User: The target is the tRNA threonylcarbamoyladenosine biosynthesis protein TsaE from Actinomycetota, possibly a single domain of it.
Target sequence: MGPERASQPSARVETSGPRETEAHGAALAPTLALGSLVLVSGDLGTGKTTWVRGACRALGVSDLVRSPTFTIARRYSGSVAVAHLDLFRLDSLADEEPGLLEEYFDPAGVCFVEWPEHAGVDLALPVSAAVHISHRGGDRRLIVYGCPEAGWGHRTAGPEVPRR
Starting binder, a minibinder: QSSNIFLSLPNGNKMVLEMPAEGLKFTPSYVDKIKFENEPSEEEIKANIEFLEKRLKALEESPDKDDEFVKIAIAVIKVVLAKLKSELQ

This is the structural model for those sequences.
């Protein structure tokens, strides 16, 4: 029986354009537990919102999904409730918009957070997936699926029941 | 390094899904490429089957069921369901 670290290896996928990046979001989303938090990191223009859009469409969201840069957060209705946050404009979510994640989080839904490094503190919500997207030249991207440690520090050991 | 995704199902099952070589085409034979990270209990398997069957029904009854990405989601759920059901044998 391997150590806990062996149960959390990174998965890596290269995509050759935004349609393929979107399709990978669509492939992950349907298995997400209700009450899931998905962290999506990467530099500006790497395709975080494109990936999130695919995931939302796979959850039955028919609305146009765009980054909620100005409003920071948006809700959608699909087969489940969906929340989408973009923390780009914040230095620290905990300091500048306390309670915002809790307002948008739905234990019967799924929540996607772009720029999770701007959260400022460990979130007290269970992280179901961490996704990092980086440039690989031209329209190519590298998507790395990591354990929930990305953007949360080292507090999460994997999916568990929510603790509140 | 492998092109794997870790899937965390609501009842504690962790699965490794190897990405298809051909652009996320999840055929029924793909069941053999799905592995569990931890041996699931029969109770966990049954609970996850119930969860996924409910989600599958919601997507198949959705007005968006013919959307390209909803079809991908349906295909993924079907392969994961087939894997879970095979573990009850």
């Amino acid at each position: 029986m391997g150590p806990e670290r062996a149960s959390q290896p990174s998965a890596r996928v290269e995509t050759s354009g935004p349609r393929e990046t979107e399709a990978h979001g669509a492939a992950l989303a349907p298995t997400l537990a209700l009450g899931s938090l998905v962290l999506v990191s990467g530099d500006l223009g790497t395709g975080k919102t494109t990936w999130v859009r695919g995931a939302c469409r796979a959850l039955g969201v028919s609305d146009l999904v765009r980054s909620p840069t100005f409003t920071i957060a948006r809700r959608y209705s699909g087969s489940v409730a969906v929340a989408h946050l973009d923390l780009f404009r914040l230095d620290s979510l905990a300091d500048e918009e306390p309670g915002l994640l809790e307002e948008y989080f739905d234990p019967a839904g799924v929540c996607f957070v772009e720029w999770p490094e701007h959260a400022g503190v460990d979130l007290a919500l269970p992280v179901s997936a961490a996704v990092h997207i980086s440039h690989r030249g031209g329209d190519r991207r590298l998507i790395v699926y990591g354990c929930p440690e990305a953007g949360w520090g080292h507090r999460t050991a994997g999916p568990e029941v929510p603790r509140r | 390094q492998s092109s794997n995704i870790f899937l965390s199902l609501p009842n504690g099952n962790k699965m490794v899904l190897e990405m298809p070589a051909e652009g996320l085409k999840f055929t029924p034979s793909y069941v053999d490429k799905i592995k569990f990270e931890n041996e699931p209990s029969e109770e966990e398997i049954k609970a996850n089957i119930e969860f996924l069957e409910k989600r599958l029904k919601a997507l198949e009854e959705s007005p968006d069921k013919d959307d390209e990405f909803v079809k991908i989601a349906i295909a993924v759920i079907k392969v994961v369901l087939a894997k879970l059901k095979s573990e009850l044998q």
The structures and the verdicts here are all computed; no affinity has been measured. The first mutation is glutamine in place of the binder's Glu37, a loop residue that only grazes the target's Ser7. Say whether it hurts or helps the binder's binding to the target.

Model: Neither, by the prediction: the variant ranks about level with the starting design, which stays the current lead. Gln37 makes only a slight contact with the target's Pro9, and the binder's Met19 no longer packs against the target's Val13. The mutation removes a negative charge, but Glu37 has no charged partner on the target here, which probably explains why so little changes.

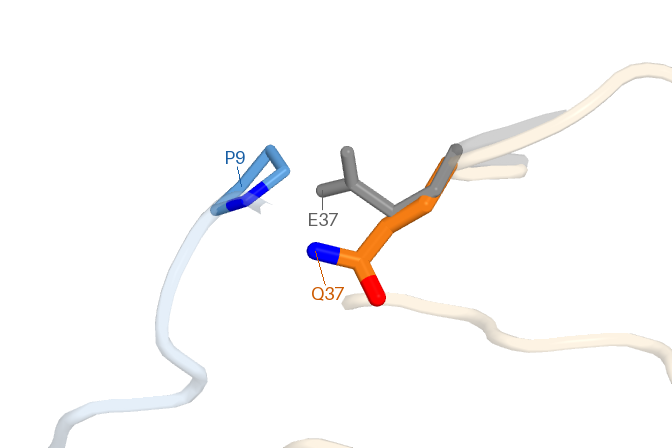
Glutamine in place of the binder's Glu37, with the old side chain in gray, the new one in orange and the target's Pro9 in blue. Only one of the repeated predictions is pictured each time, with dashes for its possible hydrogen bonds; the text counts only contacts that most of the models share.

User: Next is leucine in place of Glu68. This residue is on the binder's third helix and forms a salt bridge with the target's Arg19. I'd be much obliged if you could tell me whether the mutation improves the affinity of this binder for the target.

Model: No, predicted affinity drops, and the current lead stays as it was. The model gives no reliable placement for this variant, so there are no new contacts to compare. A likely reason is that leucine has no charge with which to answer Arg19.

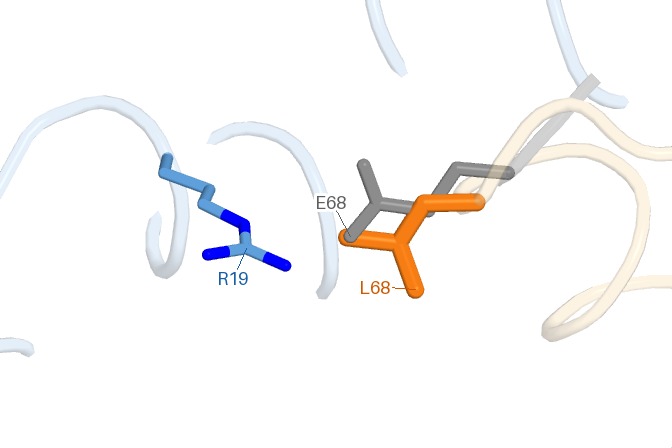
Leucine in place of the binder's Glu68, shown with the target's Arg19.

User: Now the first strand: serine in place of Phe6, whose ring packs against the target's Pro9. Does that compromise binding relative to the current lead?

Model: No, the variant is predicted to match it, and the lead is unchanged. Ser6 has no lasting contact with the target. Elsewhere, the binder's Ser3 now packs against the target's Val13, while Met19 lets go of that same residue. Losing a large hydrophobic ring costs little here, which suggests that Phe6 contributes little in this pose.

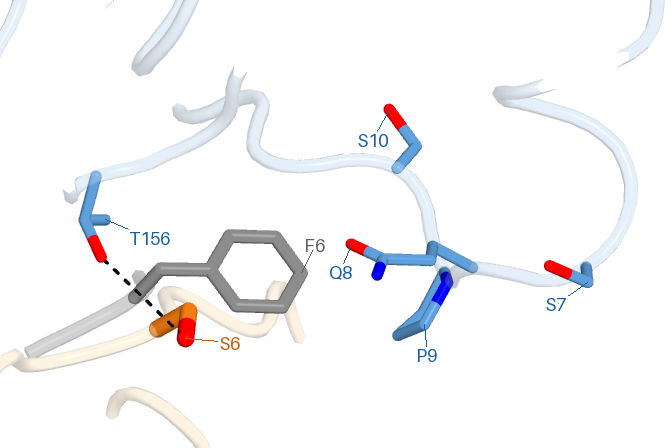
Serine in place of the binder's Phe6, with the target's Ser7, Gln8, Pro9, Ser10 and Thr156 drawn.

User: Near the start of the chain, take isoleucine in place of Ser2, a loop residue with only a marginal contact to the target's Arg12. Is this variant worse at binding the target than the current lead?

Model: No, it is predicted to be equivalent, so the lead stands. Ile2 has no steady contact with the target. The added hydrophobic bulk seems to find nothing to pack against, and the contact given up was slight.

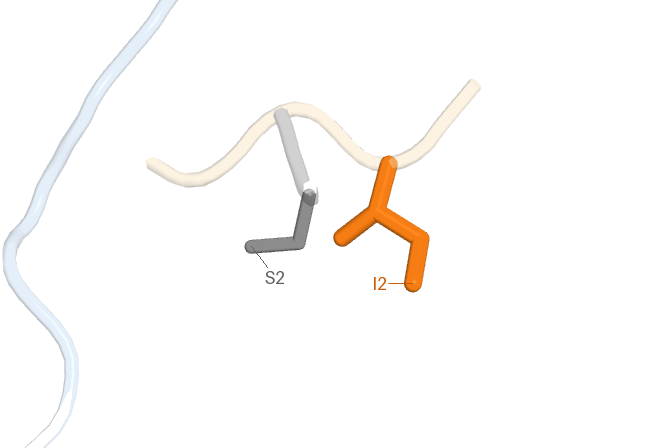
Isoleucine in place of the binder's Ser2, where no target residue is close enough to be drawn.

User: Back on the third helix, Ala73 packs against the target's Pro30 and Ala58. Relative to the current lead, would valine in place of Ala73 be expected to raise or lower binding to the target?

Model: Lower it, most likely, and by a large margin; the lead is kept. The predicted pose is too uncertain to say what Val73 touches. Valine is bulkier than alanine, so the likeliest reading is that there is no room for the extra size between the helix and the target.

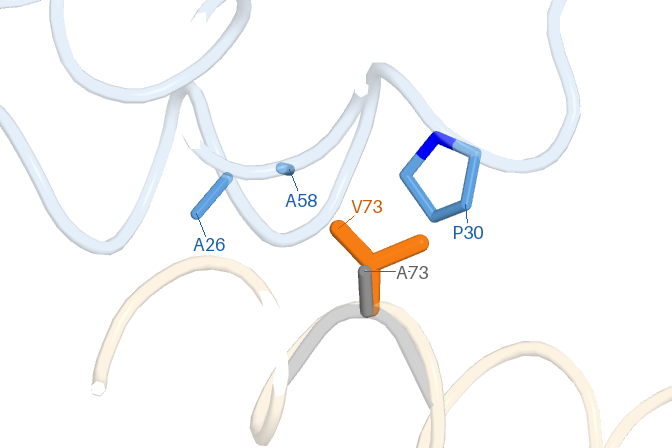
Valine in place of the binder's Ala73, laid onto the earlier design's pose, with the target's Ala26, Pro30 and Ala58.

User: On the second helix, Phe51 packs against the target's Ala33. Say whether tyrosine in place of Phe51 hurts or helps binding to the target.

Model: Neither, according to the model; the two rank about the same, and Phe51 stays. Tyr51 hydrogen-bonds to the backbone of the target's Leu32 and packs against Leu34, while the binder's Met19 loses its contact with the target's His24. Tyrosine keeps the aromatic ring and adds a hydroxyl, so a similar result is reasonable.

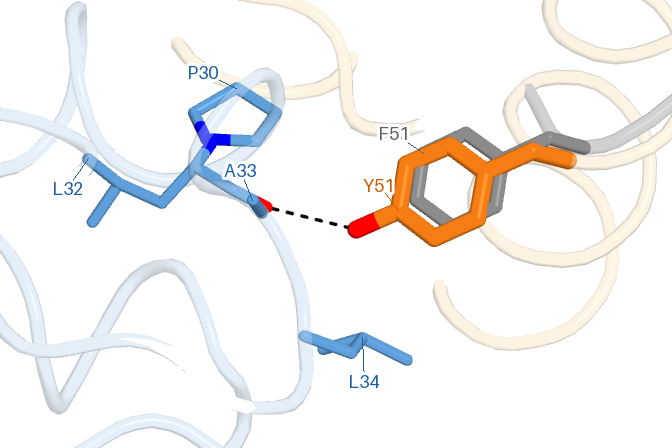
Tyrosine in place of the binder's Phe51, with the target's Pro30, Leu32, Ala33 and Leu34.

User: Consider asparagine in place of Phe69, on the third helix. The phenylalanine packs against the target's Glu22, Ala23, Ala26 and Arg57. I'd be much obliged if you could tell me whether this improves affinity.

Model: Yes, predicted affinity improves, and by a large margin, so this variant becomes the current lead. Asn69 hydrogen-bonds to the target's Glu22 and still packs against Glu22, Ala26 and Arg57. The binder's Leu52 now packs against the target's Thr31, and Asp64 forms a salt bridge with Arg57, though the one between Glu68 and Arg19 is gone. A small polar side chain probably suits the charged pair Glu22 and Arg57 better than a greasy ring does.

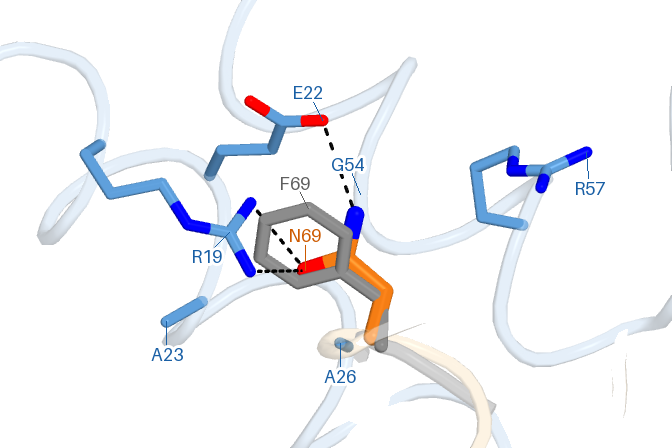
Asparagine in place of the binder's Phe69, with the target's Arg19, Glu22, Ala23, Ala26, Gly54 and Arg57.

User: With Asn69 in place, try aspartate there instead. Asn69 has the hydrogen bond to the target's Glu22 and packs against Glu22, Ala26 and Arg57. Does aspartate in place of Asn69 compromise binding relative to the current lead?

Model: No, it is predicted to match it, and Asn69 is retained. Asp69 forms a salt bridge with the target's Arg19 but also puts a negative charge close to Glu22. It packs against the same three residues, while the binder's Leu7 loses the target's Leu28. The attraction to Arg19 and the repulsion from Glu22 may roughly cancel.

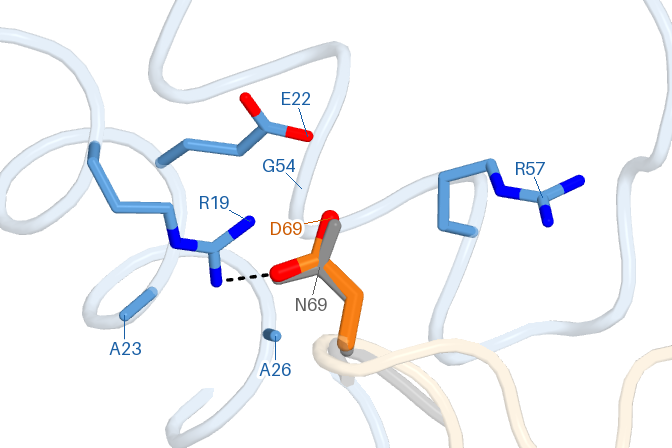
Aspartate in place of the binder's Asn69, with the target's Arg19, Glu22, Ala23, Ala26, Gly54 and Arg57.

User: Further along the same helix, Val76 packs against the target's Ala27 and Pro30. Is the variant with tyrosine in place of Val76 worse at binding the target than the current lead?

Model: Yes, it is predicted to be worse, and Val76 stays. Tyr76 packs against the target's Ala27 and Thr31 but no longer Pro30. The binder's Phe6 gains Ser10 and its Phe51 gains Thr31, whereas Leu7 loses Leu28 and Ile72 loses Ala26. Tyrosine is much larger than valine, and the space here probably doesn't take it without disturbing its neighbors.

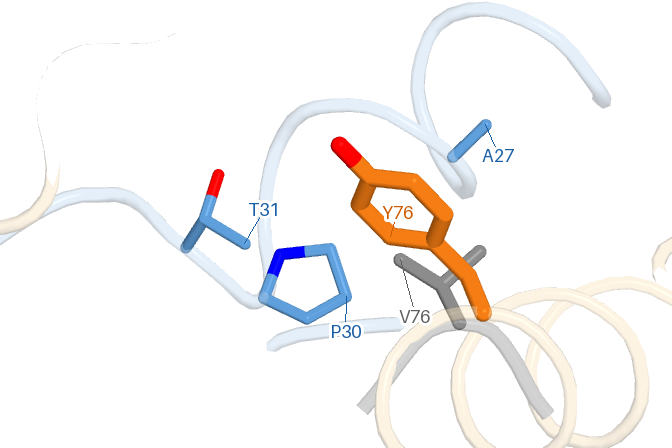
Tyrosine in place of the binder's Val76, with the target's Ala27, Pro30 and Thr31.

User: Return to Asn69, with its hydrogen bond to the target's Glu22 and its packing on Glu22, Ala26 and Arg57. Relative to the current lead, would tyrosine in place of Asn69 be expected to raise or lower binding?

Model: Lower it, most likely, so Asn69 remains. Tyr69 keeps a hydrogen bond to Glu22 and packs against Glu22, Ala23, Ala26 and Arg57. The binder's Phe51 gains the target's Thr31, and Glu68 regains its salt bridge with Arg19. Against that, Ser3 loses its hydrogen bond to the backbone of Arg12, Leu52 loses Thr31, and Asp64 loses its salt bridge with Arg57. Since the bond to Glu22 survives, the ring's size is the likelier problem.

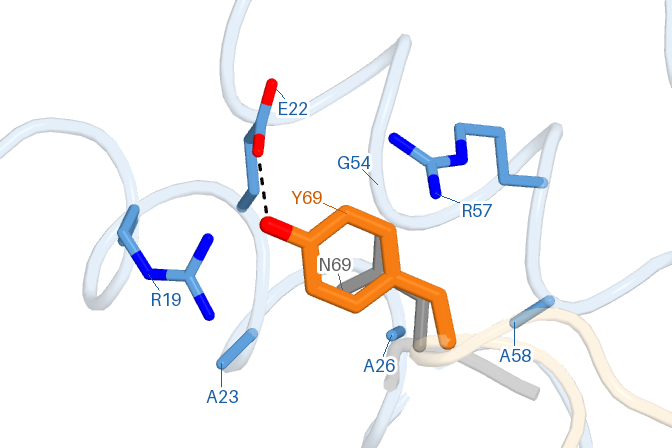
Tyrosine in place of the binder's Asn69, with the target's Arg19, Glu22, Ala23, Ala26, Gly54, Arg57 and Ala58.

User: On the second strand, Lys14 has no steady contact with the target. Say whether arginine in place of Lys14 hurts or helps.

Model: Neither, in the prediction, and Lys14 is kept. Arg14 packs against the target's Gln8, but the binder's Ser3 loses its hydrogen bond to the backbone of Arg12. The positive charge is the same before and after, which fits the small effect.

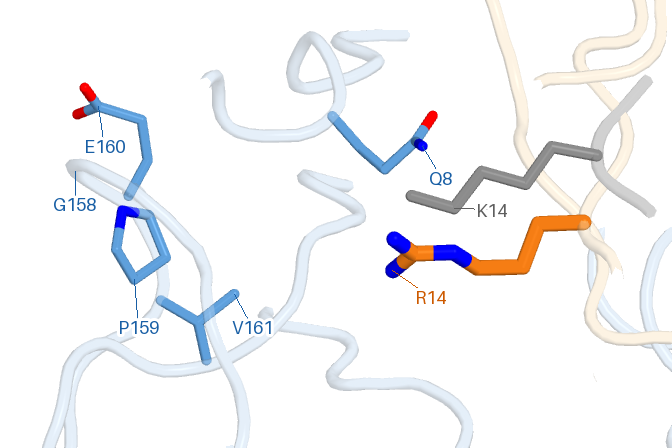
Arginine in place of the binder's Lys14, with the target's Gln8, Gly158, Pro159, Glu160 and Val161.

User: On the first strand, Pro10 packs against the target's Ala33. I'd be much obliged if you could tell me whether alanine in place of Pro10 improves affinity.

Model: Yes, predicted affinity improves, and this variant becomes the current lead, now carrying Asn69 and Ala10. Yet Ala10 makes only a faint contact with Ala33, less than the proline did. The contacts don't explain the gain.

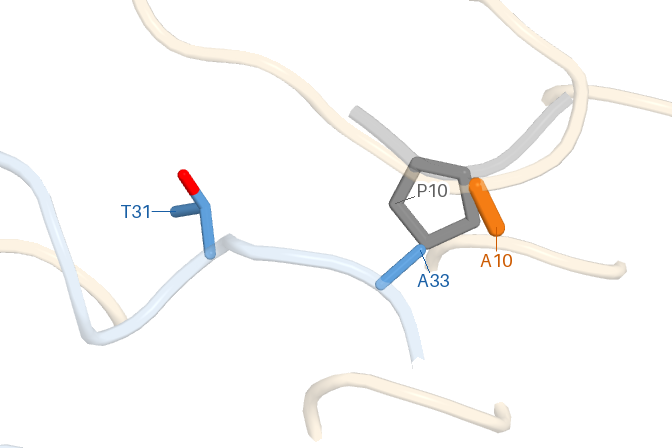
Alanine in place of the binder's Pro10, with the target's Thr31 and Ala33.

User: Two residues earlier, the side chain of Ser8 hydrogen-bonds to the backbone of the target's Ser128. Does alanine in place of Ser8 compromise binding relative to the current lead?

Model: No, it is predicted to match it, and Ser8 stays. Ala8 can't make that side-chain hydrogen bond, but it packs against Ser128 instead. The bond therefore seems to be worth little here.

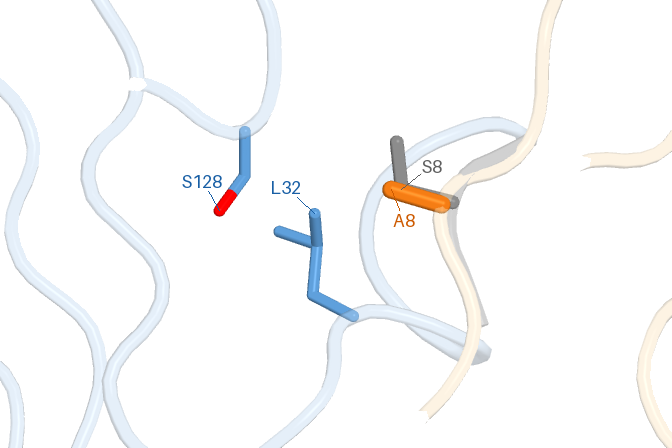
Alanine in place of the binder's Ser8, with the target's Leu32 and Ser128.

User: Tyr30, on the first helix, has no steady contact with the target. Is the variant with aspartate in place of Tyr30 worse at binding than the current lead?

Model: No, it is predicted to be better, and it takes over as the current lead. Asp30 doesn't touch the target either. The changes are on the first strand: the binder's Asn4 pairs backbone to backbone with the target's Arg12, and Phe6 packs against Tyr145, while Ile5 loses Leu28. How a residue away from the interface would bring this about isn't clear from the contacts.

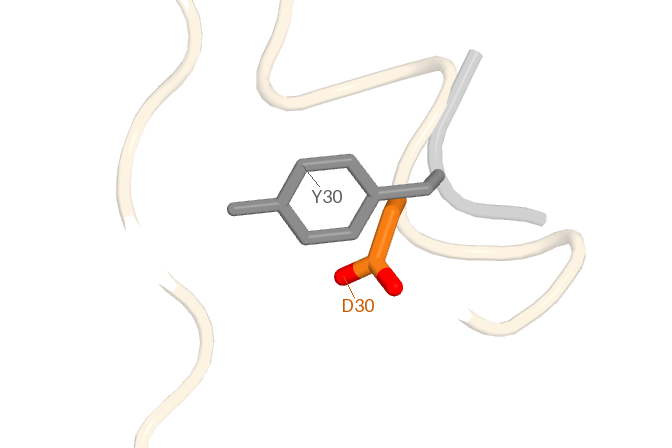
Aspartate in place of the binder's Tyr30, where no target residue is close enough to be drawn.

User: Phe51 now packs against the target's Leu32 and Ala33. Relative to the current lead, would valine in place of Phe51 be expected to raise or lower binding?

Model: Lower it, most likely, so Phe51 stays. Val51 has no steady contact with the target. The binder's Ser3 regains a hydrogen bond to the backbone of Arg12, but Asn4 loses its backbone pairing there, and Asp67 and Asn69 both lose their packing on Arg57. Valine is smaller and has no ring, so it probably can't fill the space that phenylalanine or tyrosine does.

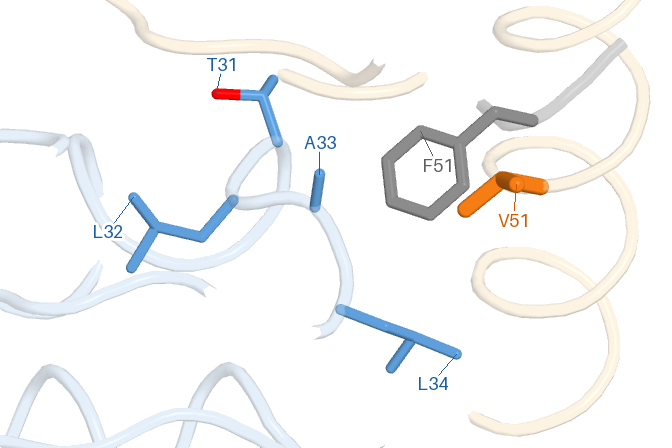
Valine in place of the binder's Phe51, with the target's Thr31, Leu32, Ala33 and Leu34.

User: Which design is the overall best, then?

Model: The one carrying asparagine in place of Phe69, alanine in place of Pro10 and aspartate in place of Tyr30. It is predicted to bind far better than the starting design.
Final binder: QSSNIFLSLANGNKMVLEMPAEGLKFTPSDVDKIKFENEPSEEEIKANIEFLEKRLKALEESPDKDDENVKIAIAVIKVVLAKLKSELQ

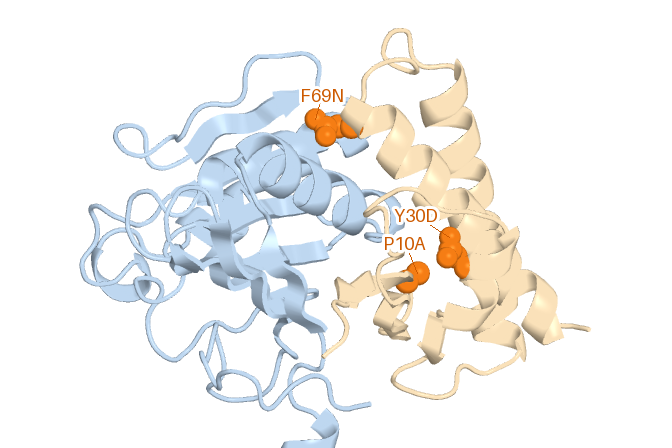
The whole final complex, with the target in pale blue, the binder in pale orange and the side chains that differ from the start as orange spheres.

User: What does this target want from a binder?

Model: The predictions favor a third helix that lies close against the target. Position 73 calls for a small side chain, since alanine sits against Pro30 and Ala58 and even valine is predicted to cost a great deal. Position 76 favors valine over tyrosine. Position 69, near Glu22 and Arg57, favors a small polar residue: asparagine and aspartate rank alike, while phenylalanine and tyrosine both do worse. At position 68, glutamate is favored over leucine, though its salt bridge with Arg19 comes and goes between designs, so that bond may not be the whole reason.

On the second helix, position 51 wants an aromatic ring against Leu32 and Ala33. Phenylalanine and tyrosine rank alike, and valine falls behind. Leu24, Arg55 and Ile72 also touch the target in the final model, but no mutation tests them.

Positions 2, 8, 14 and 37 tolerate the single changes tried. So does position 6, but Phe6 packs against Ala129 and Tyr145 in the final design, so serine might cost more there now. Alanine at 10 and aspartate at 30 are favored for reasons the contacts don't show, which makes them weak grounds for a general rule.

What to avoid, then, is added bulk at 73 and 76, a large ring at 69, the loss of the ring at 51 and an uncharged leucine at 68.